The target is a Halobacterial output domain-containing protein, or possibly one domain of it: MSSAVDSAADRPTHHLHHDWSGEEWASDRIVQAIAEYENEHLEDLPPLSNSINPEAIDSAFESTDGSAGKAGCITFSYYGYTVLVQSTGQILIKKN

The starting binder is a nanobody (VHH): AVQLQASGGGFVQPGGSLRLSCAASGFTISSSSMGWFRQAPGKEREFVSSIRSVTGVTNYADSVKGRFTISRDNSKNTVYLQMNSLRAEDTATYYCAKVGGKSEGEPADYWGQGTQVTVSS

Structure prediction before any mutation:
Amino acid sequence: MSSAVDSAADRPTHHLHHDWSGEEWASDRIVQAIAEYENEHLEDLPPLSNSINPEAIDSAFESTDGSAGKAGCITFSYYGYTVLVQSTGQILIKKN
Amino acid sequence: AVQLQASGGGFVQPGGSLRLSCAASGFTISSSSMGWFRQAPGKEREFVSSIRSVTGVTNYADSVKGRFTISRDNSKNTVYLQMNSLRAEDTATYYCAKVGGKSEGEPADYWGQGTQVTVSS
């Protein structure tokens, strides 16, 4: 049923909470989540690097030079999804 | 149990090539970052290369950049190291390991026996 509905209002927004201090990379979690939403194997998805540098996501809000970590967000498109990554660790993923 | 078996080593002349294989069992390599390490006699084990589990982001020690290529084949649960333009200083026992996320270089519970690469004229 859900596959037959193509209205943007009906498409779910997926929520991830990412711990920047944890052992996982946010970029890895985003790709893995989208593979799960599509019921596809990771190797069947295009490289994330075609859409955005994964390392840019993973380092975007870190403090590396004595400055405080940046507040803000990053938005990009990947595999038909719009992804919003917030400095708080909230990640929103919605199919376009 | 987690097992890692490196293979494909051998004796090769300088400038030659070898392809190492690391077969994994007890876990799925697509869910883990994987790395190659090497240890020459009398030296500490050193990082060679890694590949992230999901994004496939690769990293290389400066001494091997441009000569070595890490890759994986998820259908065979195997990680590879293509070593080109080999030099005498690449002589070592090569080990593969599961690498923790941001703690790259963290040793796995089991390294296996490794595979010997000898580069000599």

The site combines a target loop, W20 to W25, with neighboring helical residues, and it is rich in acidic side chains. The nanobody's CDR2 loop covers the helical part: R52 forms a salt bridge with target D58, T55 hydrogen-bonds to target D28, V54 reaches target V31 and L42, and V57 rests on target P54 and E55. Its CDR3 meets the target loop through K102 and S103. Numbering runs sequentially along each chain, without an antibody scheme.

Every structure and binding outcome here is computed, not measured. Each variant is built on and compared with the current lead, the best design so far.

## Variant 1: K102N

In CDR3, K102 lies against target W25 and hydrogen-bonds with target E23 and the W20 backbone. Swapping it for asparagine is predicted to diminish binding sharply. No reliable binding arrangement emerges, perhaps because the shorter side chain cannot replace lysine's contact with the tryptophan ring.

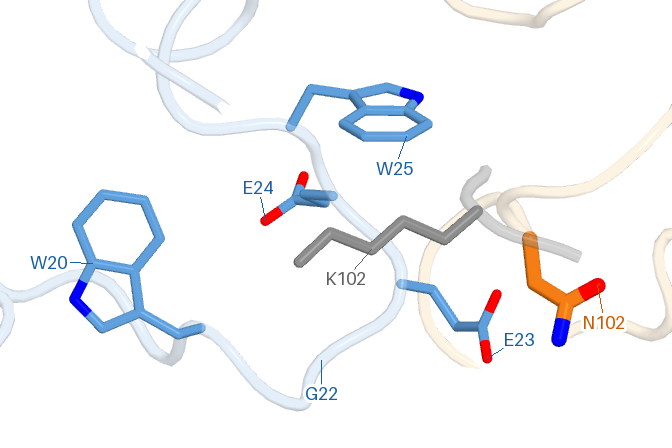
K102N laid onto the earlier design's pose, with the old side chain gray, the new one orange, and target residues including W20, E23 and W25 blue. In every panel, a dashed line is a polar contact in that particular model; some don't hold up in repeat predictions, and the text doesn't count them.

## Variant 2: G101A, K102N and A108L

The same asparagine now comes with two other CDR3 mutations. G101 only grazes target E23 and W25, and A108 has no stable contact. The modelled interaction gets stronger, and this becomes the current lead.

A101 nestles against target E23, E24 and W25 and pairs backbone to backbone with E23. N102 hydrogen-bonds to the target backbone at W20, S21 and G22, L108 touches target E23, and S33 in CDR1 meets target W25. Since K102N fares badly alone, one or both companions probably help asparagine settle onto the loop.

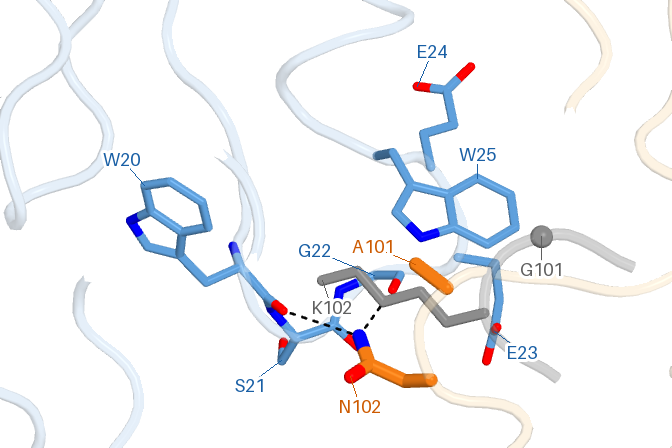
K102N and G101A beside target residues W20 to W25.

## Variant 3: A101S

Serine adds a hydroxyl to the binder alanine that sits against target E23, E24 and W25. The modelled interaction gets much weaker. The nanobody has no convincing placement, which may mean this snug spot cannot accommodate a polar group.

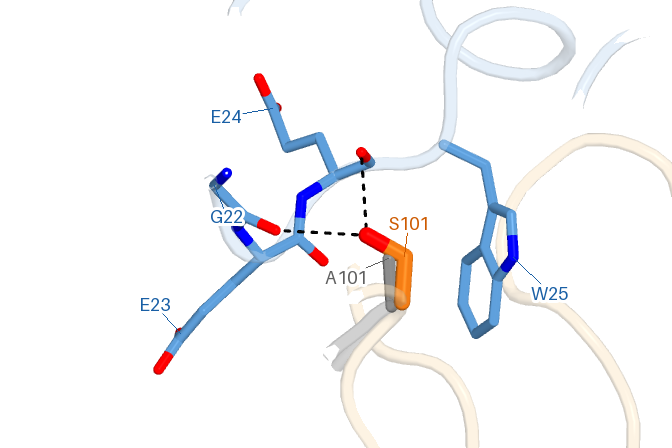
A101S with target G22, E23, E24 and W25.

## Variant 4: S33V, G100A and A101Y

Three binder residues grow around target W25: S33 and A101 rest on it, while G100 brushes it and target E23. The combination is predicted to diminish binding greatly and gives no dependable complex. Crowding is plausible, but no single mutation can be blamed.

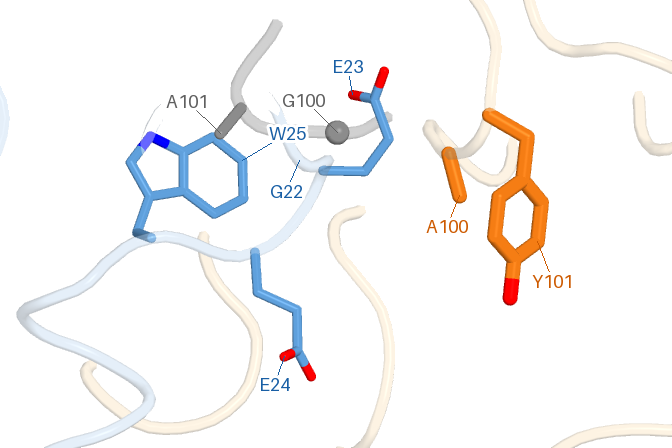
A101Y and G100A laid onto the earlier design's pose, near target G22 to W25.

## Variant 5: G56L

G56 sits between two contacting CDR2 residues but makes no lasting contact itself. Leucine here is predicted to boost binding and joins the current lead.

L56 also stays clear of the target, and binder S103 loses its backbone hydrogen bond to target E23, so the contacts do not explain the gain. Replacing a flexible glycine might steady CDR2.

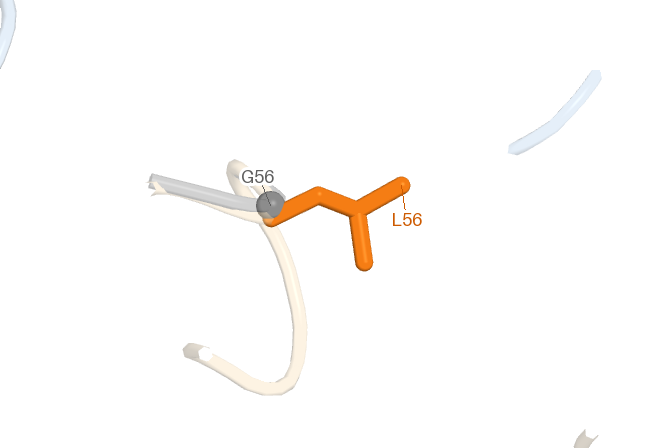
G56L, with no target residue close enough to draw.

## Variant 6: R52K, T55N and S103T

Besides pairing with target D58, binder R52 lies on W25 and D28 and hydrogen-bonds to S27. T55 fits against target S27 and D28, and S103 bonds to target E23. With all three replaced by similar residues, the modelled interaction becomes far weaker.

No clear docking remains. Lysine keeps arginine's charge but lacks its flat, hydrogen-bonding head, which may matter, though the mutations cannot be separated.

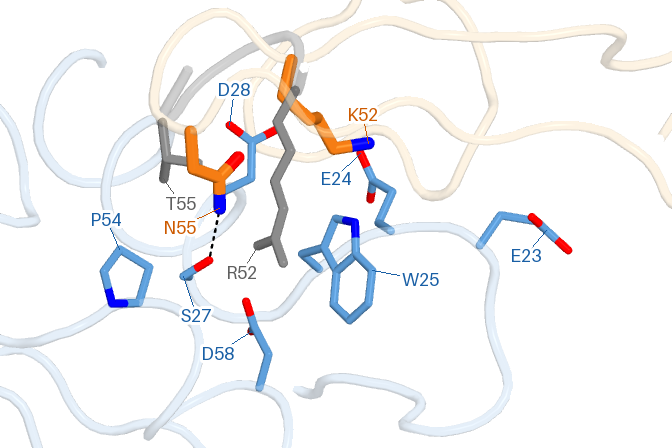
R52K and T55N among target residues including W25, S27, D28 and D58.

## Variant 7: T55Y

Binder T55 touches target S27 and holds D28 through both its side chain and its backbone. Tyrosine is predicted to diminish binding severely. The binding mode becomes uncertain, probably because the ring is too large for a position so close to the helix.

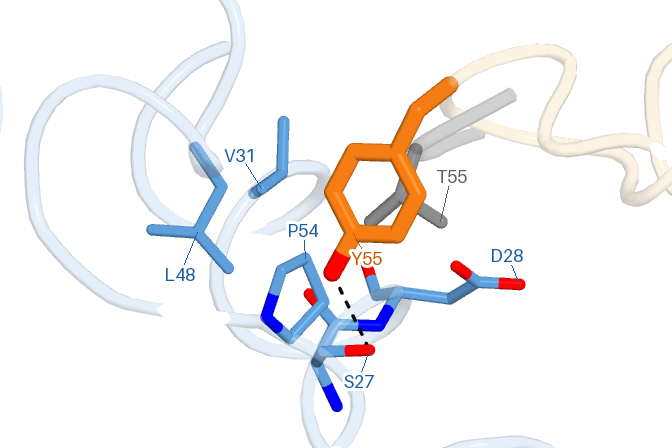
T55Y with target S27, D28, V31, L48 and P54.

## Variant 8: G105R

Arginine replaces a CDR3 glycine that has no regular contact with the target. The modelled interaction strengthens, and the mutation is carried forward.

R105 finds no stable partner either, but binder S103 regains its backbone hydrogen bond to target E23. The effect may be indirect: CDR3 could be less flexible, or the positive charge could suit the acidic site from a distance.

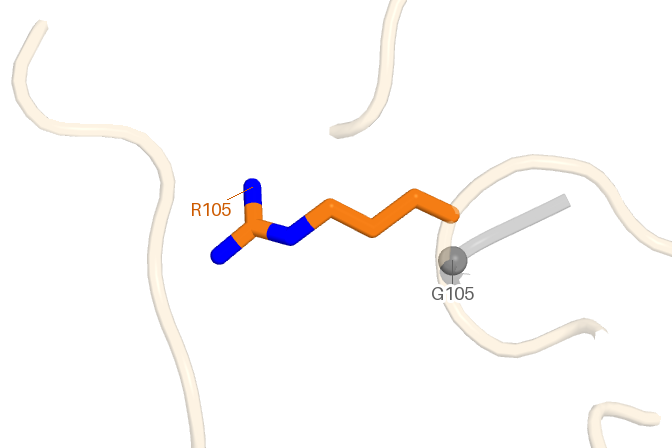
G105R, with no target residue near enough to show.

## Variant 9: T55N

This time asparagine alone replaces the binder threonine lying against target S27 and D28. It is predicted to diminish binding, so the current lead keeps T55.

N55 hydrogen-bonds to both residues and reaches target L48 and P54, while binder R52 gains a salt bridge to D28. However, threonine's close fit on S27 and D28 and its backbone bond to D28 are gone. These seem to be worth more than the new contacts.

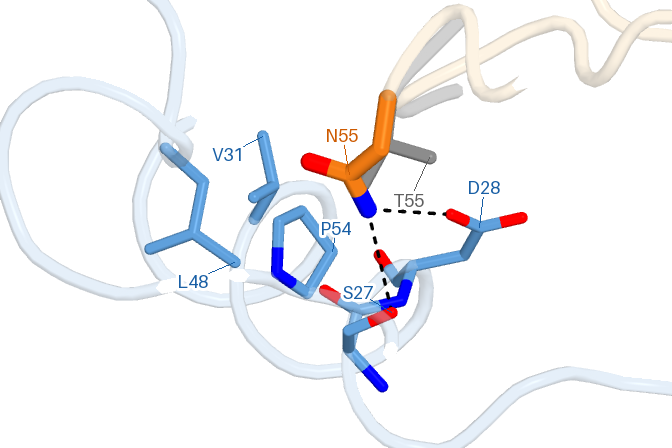
T55N with target S27, D28, L48 and P54.

## Variant 10: T55N, V57I and A101M

T55N is now joined by larger side chains at V57, which rests on target P54 and E55, and A101, which rests on target E23 and W25. The modelled interaction gets much weaker.

I57 and M101 keep the same partners, while N55 again lacks the backbone bond to target D28. The drop exceeds that of T55N alone, so the added bulk may cause strain, though the contacts show no clear cause.

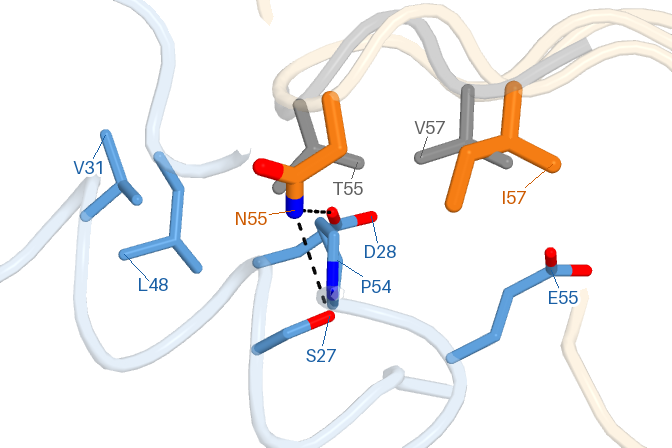
T55N and V57I near target S27, D28, L48, P54 and E55.

## Variant 11: T55S

Serine keeps the hydroxyl that binder T55 offers target D28 but drops its methyl group. This is predicted to diminish binding substantially.

The hydrogen bonds to D28 survive, but the packing against target S27 and D28 disappears. Threonine's methyl probably fills space that hydrogen bonding alone cannot make up for.

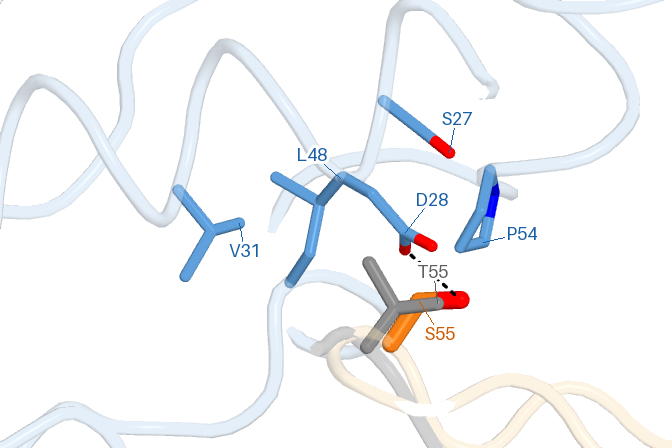
T55S beside target S27, D28, V31, L48 and P54.

## Variant 12: A101G

Binder A101, tucked against target E23 and W25, reverts to its original glycine. The modelled interaction becomes far weaker, with no well-defined complex.

This isolates the alanine's importance in the current lead. Its methyl probably supplies packing and restrains the backbone, which would also explain why K102N fares badly beside glycine in variant 1.

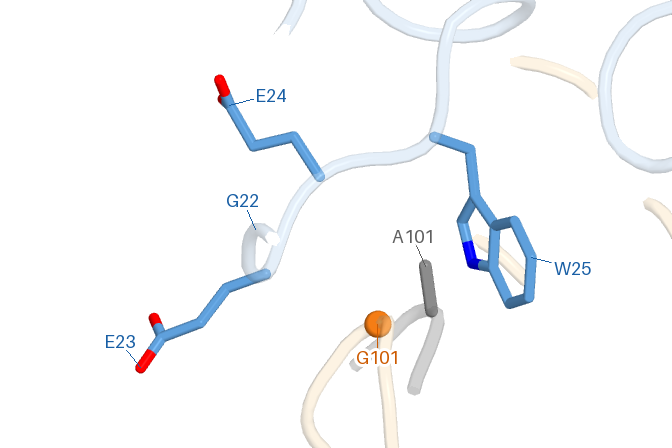
A101G with target G22, E23, E24 and W25.

## Variant 13: L108N

Binder L108 touches target E23 in variant 2 but has no persistent contact in the current lead. With asparagine there, predicted binding is essentially unchanged, and leucine stays.

N108 makes no stable contact either, and binder A101 and N102 each lose a backbone hydrogen bond to target E23 at no evident cost. Leucine itself seems to contribute little at this stage.

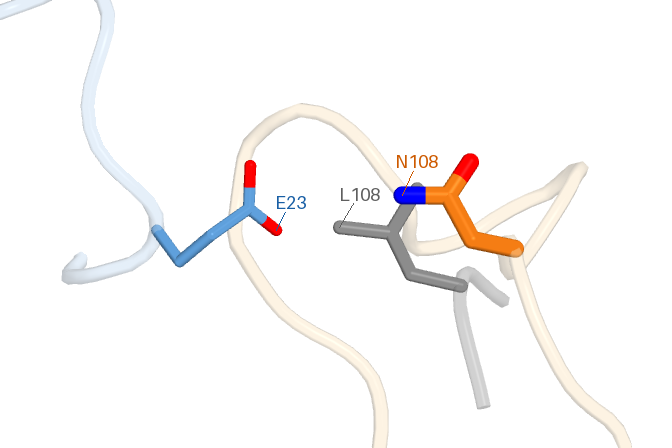
L108N with target E23.

## Variant 14: V57S, G100P and A101G

Serine replaces the valine on target P54 and E55. Proline replaces G100, which skims target E23 and W25, and A101 again loses its methyl. Together they are predicted to diminish binding heavily.

The nanobody cannot be placed with confidence. A101G alone does the same, so this says little about the other two mutations.

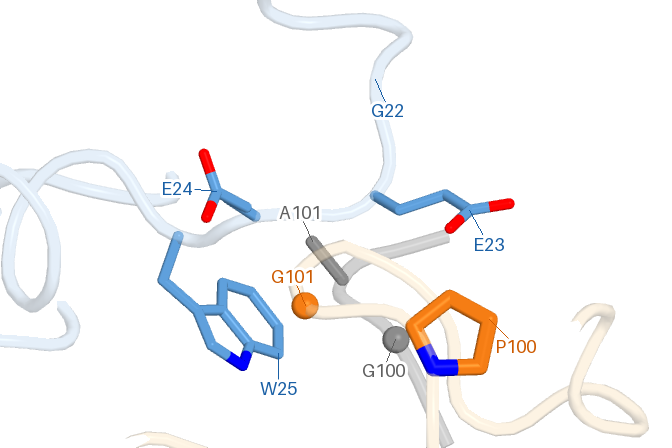
A101G and G100P beside target G22 to W25.

## Variant 15: R52I, S53H and S103H

Binder R52 contacts target W25, S27 and D58, S53 lightly touches target D28, and S103 hydrogen-bonds to target E23. With isoleucine and two histidines in their places, the modelled interaction weakens drastically.

There is no trustworthy complex to inspect. Isoleucine cannot form the salt bridge, and the histidines may be too bulky, but their separate effects are unknown.

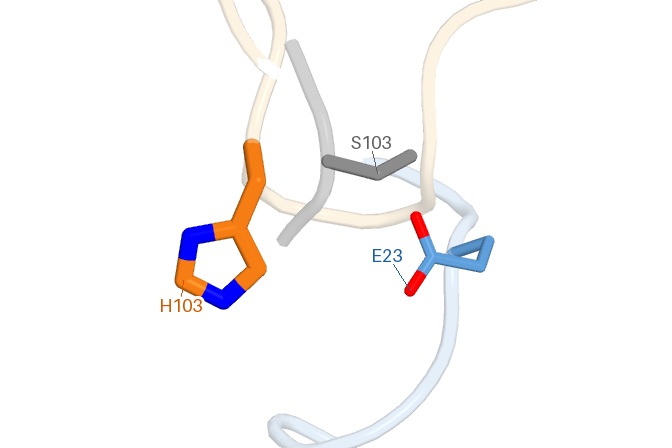
S103H laid onto the earlier design's pose, next to target E23.

## Variant 16: N59M, N102D and E104D

Binder N59 grazes target E55, N102 bonds to the target backbone from W20 to G22, and E104 leans on target W25. The three mutations are predicted to diminish binding sharply and leave no settled pose.

One suspect is N102D, since aspartate's charged side chain cannot donate hydrogen bonds and may be repelled by the acidic loop. It is not tested alone, however.

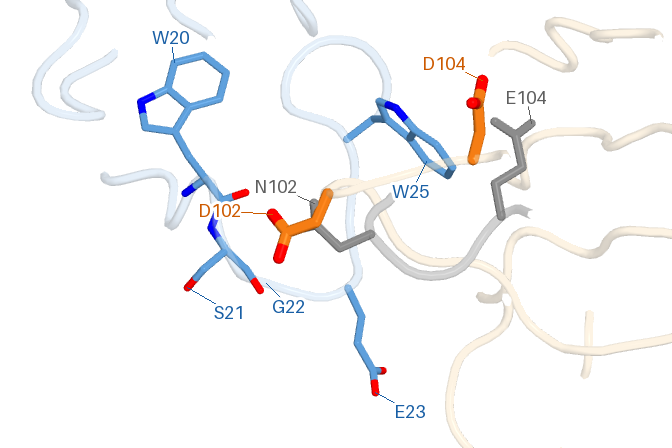
N102D and E104D with target W20, S21, G22, E23 and W25.

## The final design

The best design is variant 8, which carries G56L, G101A, K102N, G105R and A108L. Its modelled interaction is much stronger than the starting nanobody's, although confidence in the predicted interface is only moderate.

Final sequence: AVQLQASGGGFVQPGGSLRLSCAASGFTISSSSMGWFRQAPGKEREFVSSIRSVTLVTNYADSVKGRFTISRDNSKNTVYLQMNSLRAEDTATYYCAKVGANSEREPLDYWGQGTQVTVSS

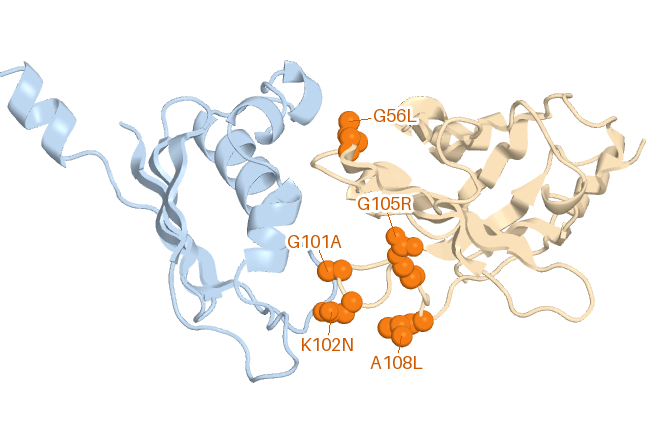
The whole final complex, with the target pale blue, the binder pale orange and the side chains that differ from the start as orange spheres.

## What this target wants

On the helical side, the predictions favor threonine at binder position 55, where it combines hydrogen bonds to target D28 with a close fit. R52 pairs with target D58, and V54 and V57 supply compact nonpolar contacts, though none of these three is tested alone.

Along the target loop, they favor alanine at binder position 101, small and nonpolar against target E23 and W25. With that alanine in place, N102 can hydrogen-bond to the target backbone, while S103 bonds to target E23, and S33 and E104 touch target W25. Away from direct contact, leucine at 56 and arginine at 105 are favored over glycine, and position 108 accepts leucine or asparagine.

The predictions argue against serine, asparagine or tyrosine at 55, and against glycine or serine at 101 beside N102. On the weaker evidence of combined mutations, they also discourage replacing R52, adding bulk around 100 and 101, and placing a negative charge at 102.